The surface covered by the binder ran across several strands of an ASCH domain-containing protein from Acidimicrobiales and onto neighbouring loops and helices. It offered hydrophobic patches, exposed backbone and positively charged side chains. The binder was an antibody Fv, and every structure and binding outcome described here was computed rather than measured.

Target sequence: MTIDAVRDQTKTVTRRKVGSWESLKPGDRLTLIEKGMGLPKGAKQVVICEVEVVDVRVEPLSRITEAECAAEGFPQYTPFEFAAFWMAGHGYALPADERAVNRVLCRRIEWRYLDGEPS

Starting antibody: VH: QVQLLESGGKLVKPGGSLRLSCAASGFFISMYDMIWIRQAPGKGLEWISYIYADDGYTIYADSLMGRFTISRDNAKNSLYLQMNSLRTEDTAVYYCARDDFNLLILPGDPDTFNHWGQGTLVTVSS VL: DIVMTQSPLSLPVTPGEPASISCRSSQSVVNDNGVNLLEWYLQKPGQSPQLLIYLASYRASGVPDRFSGSGSGTDFTLKISRVEAEDAGVYYCMQSVQAPFTFGGGTKVEIK

Here is the predicted structure of the unmutated complex.
């Protein structure tokens, strides 16, 4: 799912655990690489693109909106579904309700796509 | 806490059928790509089947296509492997695994590990 | 399919001594951007495999710094600078550059 959102450049944010990627700051360049075990026979993993970080901040996970679920690469998720997915991927128990989501902080990283060739 | 628990492995005769289960807890199975991997006794690991999170698209190792079917039941939060026309060379420990992310971002955070179950033994013998 | 060949098949090691495991692929595991898509796994006795190294040389989270990976193209090495008792098990390399993703045959490390 997120690979398609990277290819069409609709994914512009990612969220990480607080304390993760502490050195990341606006202006940093990132390289996005397809990685997975579910490729068809003969398919190769490729570098997808290069992006530039434009914002890094800590915020409650519950700040995510429907529009930002699409920007995360999950346009099919409600904010609560995204939060449940994110929490399970980051070592938290599944949330019983929205209050559990409100107590979780994340590092929100936003990027813009670069129109040049990958270096 | 993420956990995967395979079950259903047992002794079956050649030509028989068997369904393996993988119970997931701590996450919603519908939201992750899932994998079956096997290991024959004294041998290496072999990827055998994959199911995508979103549309449920399935991929099989060439030699196993047509005999094995991967599926999931989101209501039971479980993954299955239906194995038909079993052969002695299908004797193995079968693992289920969660594929956590298919996008790697560098330089940056390390990839999240895939999570493996403990395995269930299938023995195909006369 | 890309064939992954490991050596040695069995490696007895005295605790505190270094260990070195080789992995060779039948085709390059380098993608178009020069990235080596090669992983190392350890399967301890009675356990499922766990990731040690990805992209040939990056340690996975929680993996001690006595483990290091090196190499490029078709020839890769996993080194353990000082083997400890808990390092016993079977080590596998795996390429993830081209489907189907394939594992080496394994190297059994035994503590003497």
């Amino acid at each position: 799912m997120t690979i398609d959102a990277v290819r069409d450049q609709t994914k512009t944010v990612t969220r990480r655990k607080v304390g993760s990627w502490e050195s990341l700051k606006p202006g940093d360049r990132l390289t996005l690489i397809e990685k997975g075990m579910g490729l068809p026979k003969g398919a190769k993993q490729v570098v997808i693109c290069e992006v530039e970080v434009v914002d890094v901040r800590v915020e409650p996970l519950s700040r995510i909106t429907e529009a930002e679920c699409a920007a995360e690469g999950f346009p099919q998720y409600t904010p609560f579904e995204f939060a449940a997915f994110w929490m399970a991927g980051h070592g938290y128990a599944l949330p019983a309700d929205e209050r559990a989501v409100n107590r979780v902080l994340c590092r929100r990283i936003e990027w813009r796509y670069l129109d040049g060739e990958p270096s | 806490q993420v956990q995967l628990l395979e079950s259903g492995g047992k002794l079956v005769k050649p030509g028989g059928s068997l369904r393996l289960s993988c119970a997931a807890s701590g996450f919603f199975i519908s939201m992750y790509d899932m994998i079956w991997i096997r290991q024959a006794p004294g041998k290496g690991l072999e990827w055998i089947s994959y199911i995508y999170a979103d549309d449920g698209y399935t991929i099989y190792a060439d030699s196993l296509m047509g005999r094995f079917t991967i599926s999931r039941d989101n209501a039971k939060n479980s993954l299955y492997l239906q194995m038909n026309s079993l052969r002695t060379e299908d004797t193995a420990v079968y693992y289920c695994a969660r594929d956590d992310f298919n996008l790697l971002i560098l330089p940056g955070d390390p990839d999240t590990f895939n999570h493996w179950g403990q395995g269930t033994l299938v023995t195909v013998s006369s | 399919d890309i064939v992954m060949t490991q050596s040695p098949l069995s490696l007895p090691v005295t605790p505190g001594e270094p260990a070195s495991i080789s992995c060779r692929s039948s085709q390059s595991v380098v993608n178009d951007n020069g990235v080596n898509l090669l992983e190392w796994y350890l399967q301890k006795p009675g356990q499922s495999p766990q990731l040690l190294i990805y992209l040939a040389s990056y340690r996975a989270s929680g993996v001690p710094d006595r483990f290091s990976g090196s190499g490029s193209g078709t020839d890769f090495t996993l080194k353990i600078s000082r083997v400890e008792a808990e390092d016993a098990g079977v080590y596998y390399c795996m390429q993830s550059v081209q489907a189907p993703f394939t594992f080496g045959g394994g190297t059994k490390v035994e503590i003497k």

Residues were numbered sequentially along each chain, without an antibody numbering scheme. Each mutant was made from, and compared with, the template, meaning the best design so far.

## Mutant 1

Heavy-chain tyrosine 32 was changed to glutamate and aspartate 109 to serine. Tyr32 had rested on target Phe85 and hydrogen-bonded to the backbone there and at Gly89, while Asp109 had formed a salt bridge with target Arg16 and contacted Trp21. For this binder, the pair was predicted to hinder binding. Neither new residue kept a steady contact, and the antibody shifted. The loss of aromatic packing, charge pairing or both was the likely cause, and the template was kept.

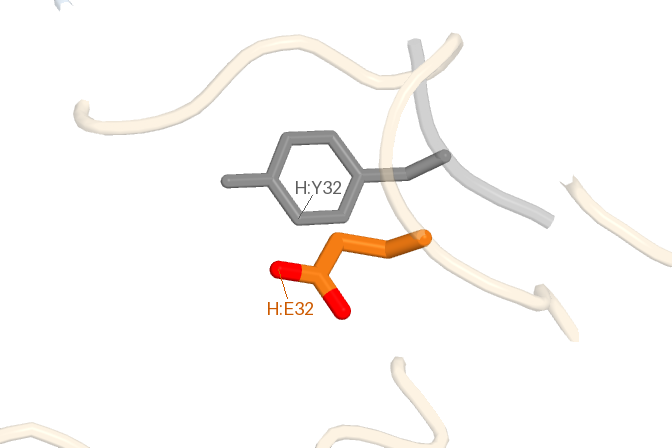
Heavy-chain tyrosine 32 to glutamate, with the old binder laid onto the new pose, the old side chain gray and the new one orange; target residues, blue elsewhere, were too distant to draw. These views use one predicted model apiece and draw its polar contacts as dashes; the description keeps to bonds found in a majority of the models.

## Mutant 2

The heavy-chain mutations were phenylalanine 27 to glutamate, leucine 103 to phenylalanine and aspartate 111 to glutamine. Phe27 had grazed target Ala88 and Leu94, Leu103 had nestled against target Ile3, Val6 and Lys11, and Asp111 had no lasting contact. When these were introduced, the modelled complex was far weaker, and they were dropped. No reliable binding arrangement emerged. A rigid ring may have fitted the leucine's site poorly, although that mutation was not tested alone.

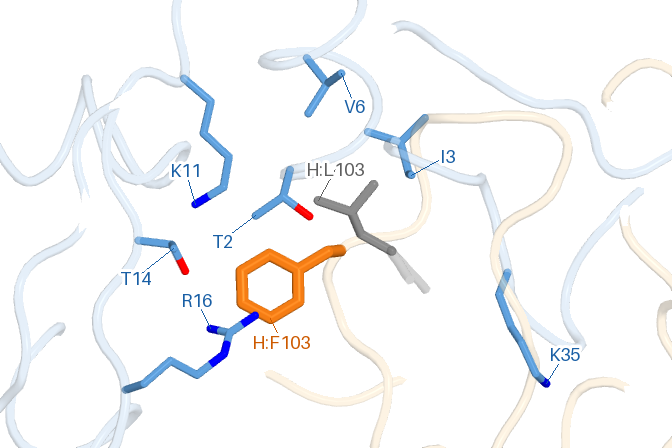
Heavy-chain leucine 103 to phenylalanine, laid onto the earlier pose near target Ile3, Val6 and Lys11.

## Mutant 3

This mutant combined heavy-chain aspartate 111 to valine with light-chain glutamate 39 to isoleucine. Asp111 had no steady partner on the target, whereas Glu39 had formed a salt bridge with target Lys35. The predicted change in binding was a large decrease, so the template stayed. The antibody could not be placed with confidence, plausibly because isoleucine left the lysine without a countercharge.

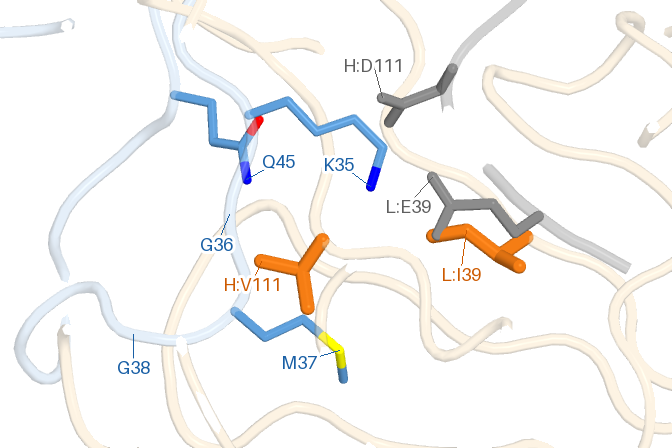
Heavy-chain aspartate 111 to valine and light-chain glutamate 39 to isoleucine, laid onto the earlier pose with target Lys35, Met37 and Gln45.

## Mutant 4

Heavy-chain tyrosine 52 was changed to alanine and light-chain leucine 37 to arginine. Tyr52 had covered target Gly38 and hydrogen-bonded to its backbone, and Leu37 had leaned on target Gln45. According to the model, the pair greatly lowered affinity, and it was discarded. No dependable pose remained. Alanine removed both ring and hydroxyl, while arginine brought positive charge near target Lys35, so either could have contributed.

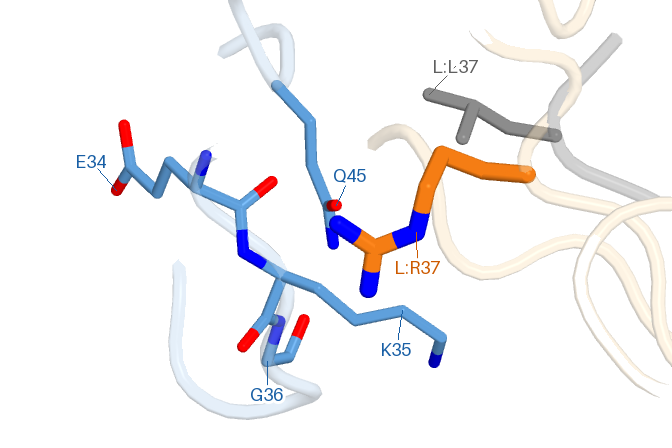
Light-chain leucine 37 to arginine, laid onto the earlier pose near target Glu34, Lys35 and Gln45.

## Mutant 5

Heavy-chain leucines 103 and 104 were both changed to phenylalanine, and aspartate 111 to glycine. Leu103 had touched target Ile3, Val6 and Lys11; Leu104 had lain against target Lys35 and bonded to the Ile33 backbone. Asp111 had no stable contact. The mutations rendered the antibody much less sticky in the prediction and were set aside. Its placement became uncertain. The rings may have crowded the interface, or glycine may have loosened their loop, CDR-H3.

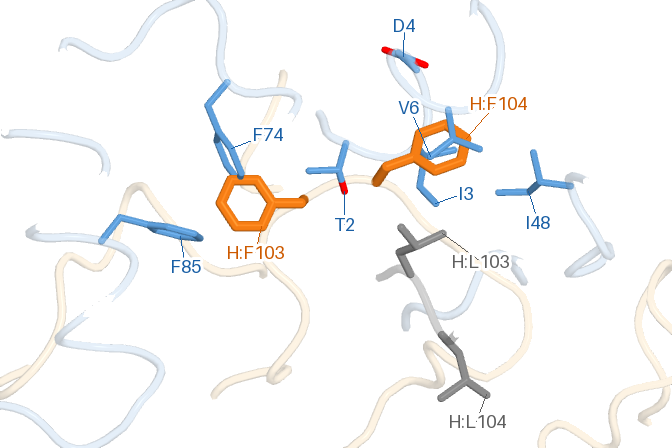
Heavy-chain leucines 103 and 104 to phenylalanine, laid onto the earlier pose with target Ile3, Val6, Ile48 and Phe85.

## Mutant 6

Heavy-chain serine 30 and leucine 103 were each changed to arginine, and light-chain alanine 56 to valine. Only Leu103 had made steady contacts, with target Ile3, Val6 and Lys11. With these mutations, the modelled antibody held the target more firmly, and it became the template.

Arg30 formed a salt bridge with target Glu81, while Val56 made no lasting contact. The CDR-H3 contacts slipped along by a residue: Arg103 took over the backbone bond to target Lys35 from Asn102, Leu104 inherited the patch around target Val6, and Ile105 bonded to the backbone of target Ile33. The new charge pair or the rearranged loop may have helped, but their effects could not be separated.

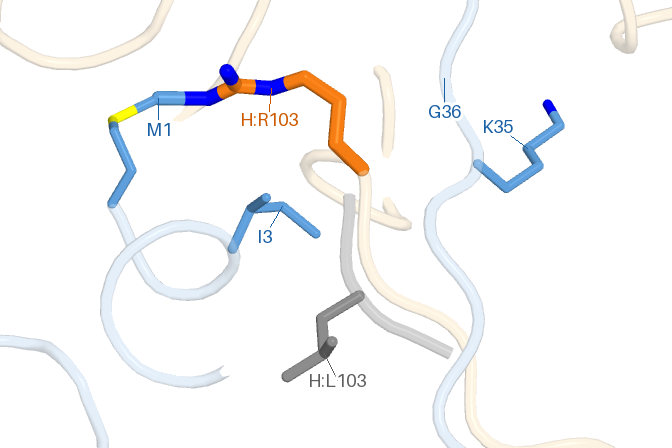
Heavy-chain leucine 103 to arginine near target Met1, Ile3, Lys35 and Gly36, with the old binder laid onto the new pose.

## Mutant 7

Heavy-chain phenylalanine 101 was changed to methionine and glycine 108 to glutamate. Neither had touched the target consistently. The pair was predicted to hinder binding severely and was not kept. Glu108 lay against target Trp21, but the antibody moved and heavy-chain Arg30 lost its salt bridge to target Glu81. Glycine permits turns that other residues resist, so an altered loop shape was one possible cause.

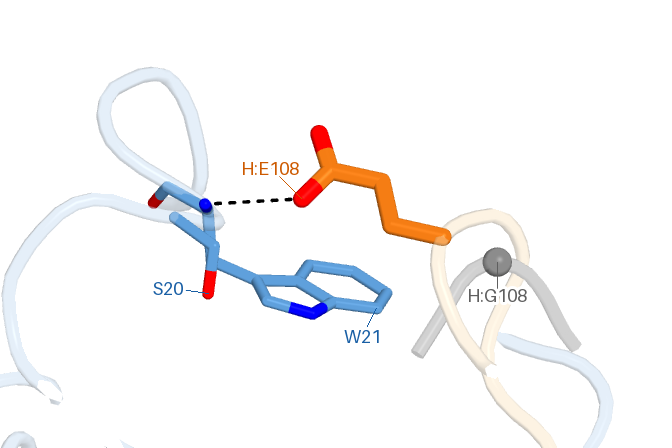
Heavy-chain glycine 108 to glutamate beside target Ser20 and Trp21.

## Mutant 8

Heavy-chain glycine 26 to arginine and isoleucine 105 to leucine came with light-chain asparagine 31 to isoleucine. Ile105 had bonded to the target's Ile33 backbone and packed against Ile33 and Lys35. Gly26 had only skimmed target Ala88 and Leu94, and Asn31 target Gln45. Once these were introduced, the computed complex was much weaker, and the template stood.

Arg26 gained a backbone bond with target Gly91 and Ile31 met target Val47, but Leu105 merely brushed target Thr31 and Leu32. Isoleucine favors an extended backbone more than leucine does, which may explain the lost strand pairing.

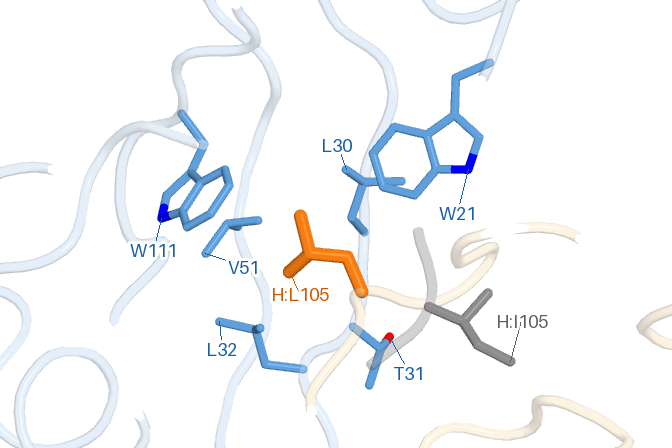
Heavy-chain isoleucine 105 to leucine near target Trp21, Thr31 and Leu32, with the old binder laid onto the new pose.

## Mutant 9

Heavy-chain leucine 104 to phenylalanine accompanied light-chain glutamate 39 to glutamine and phenylalanine 101 to tryptophan. Leu104 had covered target Ile3, Val6 and Lys11, Glu39 had paired with target Lys35, and Phe101 had lain over target Gly36, Met37 and Leu39. Predicted binding showed a steep decrease, and none was carried forward. No convincing pose was found. Enlarging fitted side chains and neutralizing the lysine's partner were both plausible causes.

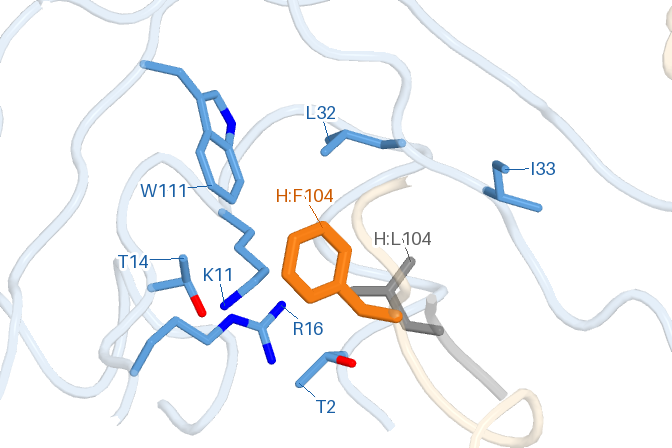
Heavy-chain leucine 104 to phenylalanine among target Lys11, Arg16, Leu32 and Trp111.

## Mutant 10

The heavy-chain mutations were glycine 26 to leucine, phenylalanine 28 to aspartate and aspartate 109 to asparagine. Gly26 had grazed target Ala88 and Leu94, Phe28 had rested on target Ala84 and Leu94, and Asp109 had paired with target Arg16. In the model, the set sharply lowered affinity, so it was dropped. The pose was unresolved. Aspartate probably suited the hydrophobic patch poorly, and asparagine lacked the charge for a salt bridge.

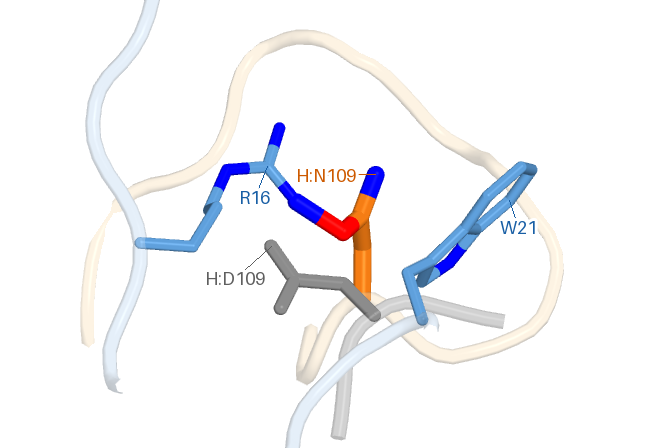
Heavy-chain aspartate 109 to asparagine beside target Arg16 and Trp21.

## Mutant 11

Light-chain glutamate 39 was changed to threonine and serine 96 to leucine. Glu39 had paired with target Lys35, and the Ser96 backbone had hydrogen-bonded to target Gln45. The mutations were predicted to make the antibody far less sticky, and the template was retained. No trustworthy pose resulted, as with the other replacements of Glu39. That pattern suggested its charge mattered, although other mutations always came along.

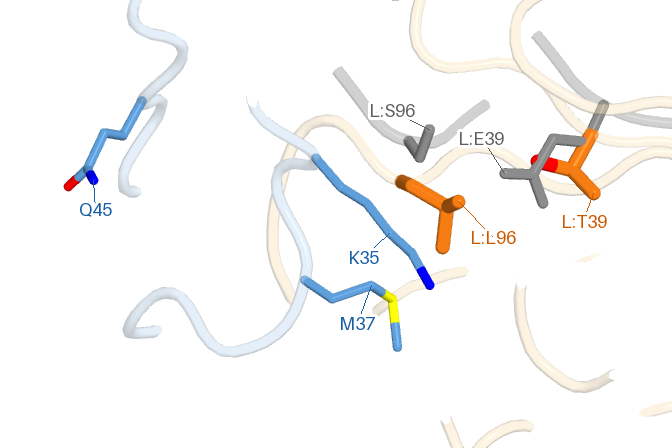
Light-chain serine 96 to leucine and glutamate 39 to threonine near target Lys35, Met37 and Gln45.

## Mutant 12

Heavy-chain phenylalanine 101 was changed to isoleucine and aspartate 109 to glycine. Phe101 had no steady contact, while Asp109 had paired with target Arg16. With this pair, the modelled antibody held the target far less firmly and was discarded. In a shifted pose, Ile101 only brushed target Lys35, and Gly109 target Trp21. Heavy-chain Asp99 gained a salt bridge to target Lys44, apparently too little to offset those lost with target Arg16 and Glu81.

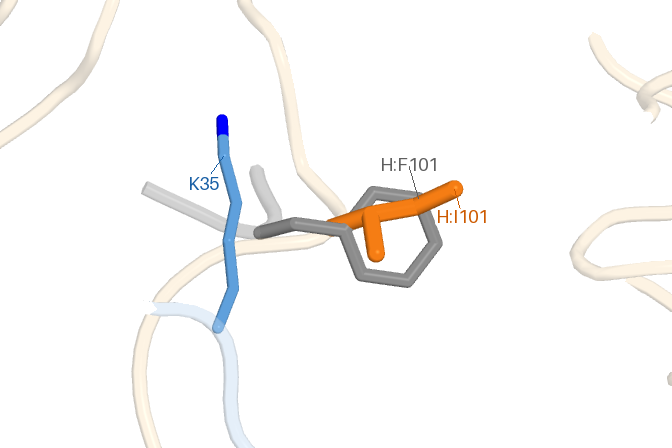
Heavy-chain phenylalanine 101 to isoleucine near target Lys35, with the old binder laid onto the new pose.

## Mutant 13

Heavy-chain tyrosine 52 to phenylalanine and phenylalanine 113 to tyrosine joined light-chain phenylalanine 101 to asparagine. Tyr52 had touched target Met1 and bonded to the Gly38 backbone, Phe113 had no stable contact, and Phe101 had covered target Gly36, Met37 and Leu39. The combination was computed to hinder binding greatly and was not kept. Phe52 still touched target Gly38 without the hydrogen bond, Asn101 retained only target Met37, and Tyr113 stayed unengaged. A thinner grip on this stretch was the likely cost.

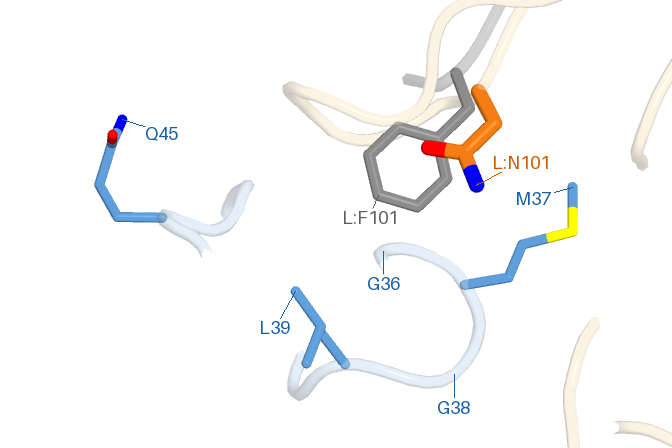
Light-chain phenylalanine 101 to asparagine beside target Gly36, Met37 and Leu39.

## Mutant 14

Heavy-chain proline 110 was changed to serine and light-chain serine 96 to aspartate. Pro110 had rested on target Ser20, and the Ser96 backbone had bonded to target Gln45. When both were introduced, the predicted complex was tighter, and this mutant became the template.

Asp96 formed salt bridges with target Lys35 and Lys44, while Ser110 scarcely reached target Ser20. The antibody shifted, pairing heavy-chain Asp55 with target Lys41 and separating heavy-chain Arg30 from target Glu81. Better charge matching was a plausible reason, though removing the proline may also have let CDR-H3 settle differently.

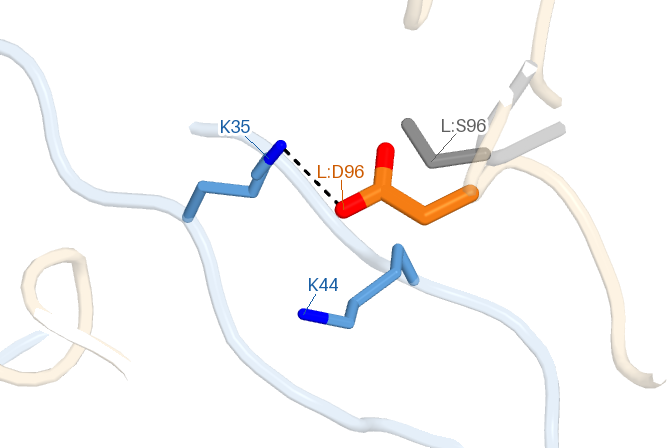
Light-chain serine 96 to aspartate with target Lys35 and Lys44, the old binder laid onto the new pose.

## Mutant 15

Heavy-chain leucine 104 was changed to valine and aspartate 111 to asparagine. In the new template, Leu104 had sat against target Lys11, Leu32 and Trp111, its backbone bonded to target Arg16. Asp111 still had no steady contact. The computed change in binding was a large decrease, and the template stayed. No clear pose emerged. Valine may have been too short for the site, or Asp111 may have supported the loop in a way its target contacts did not reveal.

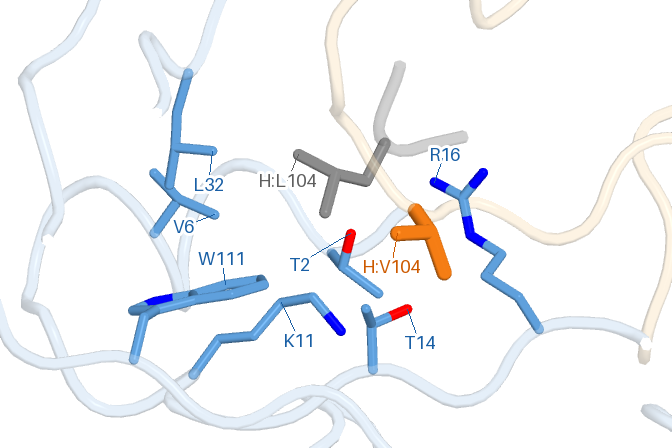
Heavy-chain leucine 104 to valine among target Lys11, Arg16, Leu32 and Trp111.

## Mutant 16

Heavy-chain arginine 103 and leucine 106 were each changed to isoleucine, and light-chain leucine 55 to glycine. Leu106 had packed against target Arg16, Trp21 and Leu32, while Arg103 and Leu55 had made only glancing contacts, including with target Ile33. According to the model, the mutations lowered affinity drastically, and they were dropped. The antibody had no reliable placement. Branching near the backbone may have distorted CDR-H3, or glycine may have removed support beside it.

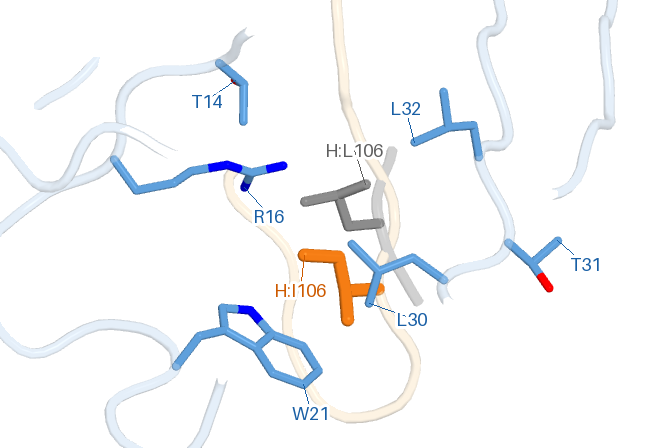
Heavy-chain leucine 106 to isoleucine near target Arg16, Trp21 and Leu32.

## What the predictions favored

The best design was mutant 14, predicted to bind far better than the starting antibody. It carried heavy-chain serine 30 to arginine, leucine 103 to arginine and proline 110 to serine, with light-chain alanine 56 to valine and serine 96 to aspartate.

Final antibody: VH: QVQLLESGGKLVKPGGSLRLSCAASGFFIRMYDMIWIRQAPGKGLEWISYIYADDGYTIYADSLMGRFTISRDNAKNSLYLQMNSLRTEDTAVYYCARDDFNRLILPGDSDTFNHWGQGTLVTVSS VL: DIVMTQSPLSLPVTPGEPASISCRSSQSVVNDNGVNLLEWYLQKPGQSPQLLIYLVSYRASGVPDRFSGSGSGTDFTLKISRVEAEDAGVYYCMQDVQAPFTFGGGTKVEIK

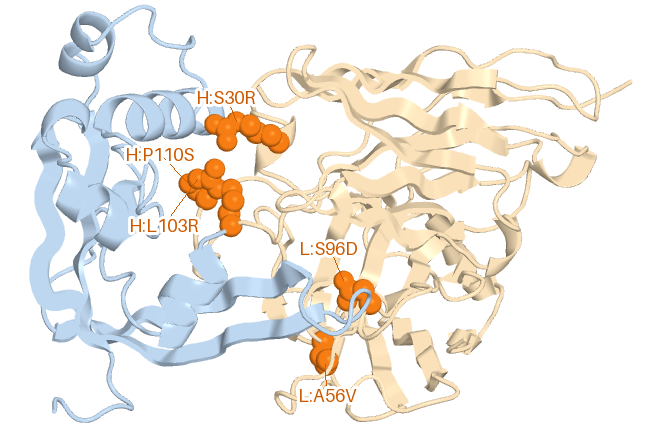
The whole final complex, with the target pale blue, the antibody pale orange and side chains that differed from the start as orange spheres.

The predictions favored acidic side chains facing the target's positive charges: light-chain Glu39 and Asp96 at target Lys35, light-chain Asp96 and heavy-chain Asp99 at target Lys44, heavy-chain Asp55 at target Lys41, and heavy-chain Asp109 at target Arg16. They also favored aliphatic heavy-chain Leu104, Ile105 and Leu106 along target Leu32 and Ile33, with Ile105 pairing backbone to backbone. Around target Met37 they favored aromatic rings, supplied by heavy-chain Tyr50 and Tyr52 and light-chain Phe101.

Because mutations always came in groups, the lessons for single positions remained inferences. The changes to avoid were removing the charge at light-chain 39 or heavy-chain 109, altering size or branching at heavy-chain 104 to 106, and replacing heavy-chain Tyr52 or light-chain Phe101. Even heavy-chain Phe101, Gly108 and Asp111, which had no steady target contact when mutated, appeared best left alone, since every mutant that changed one was predicted to bind far more weakly.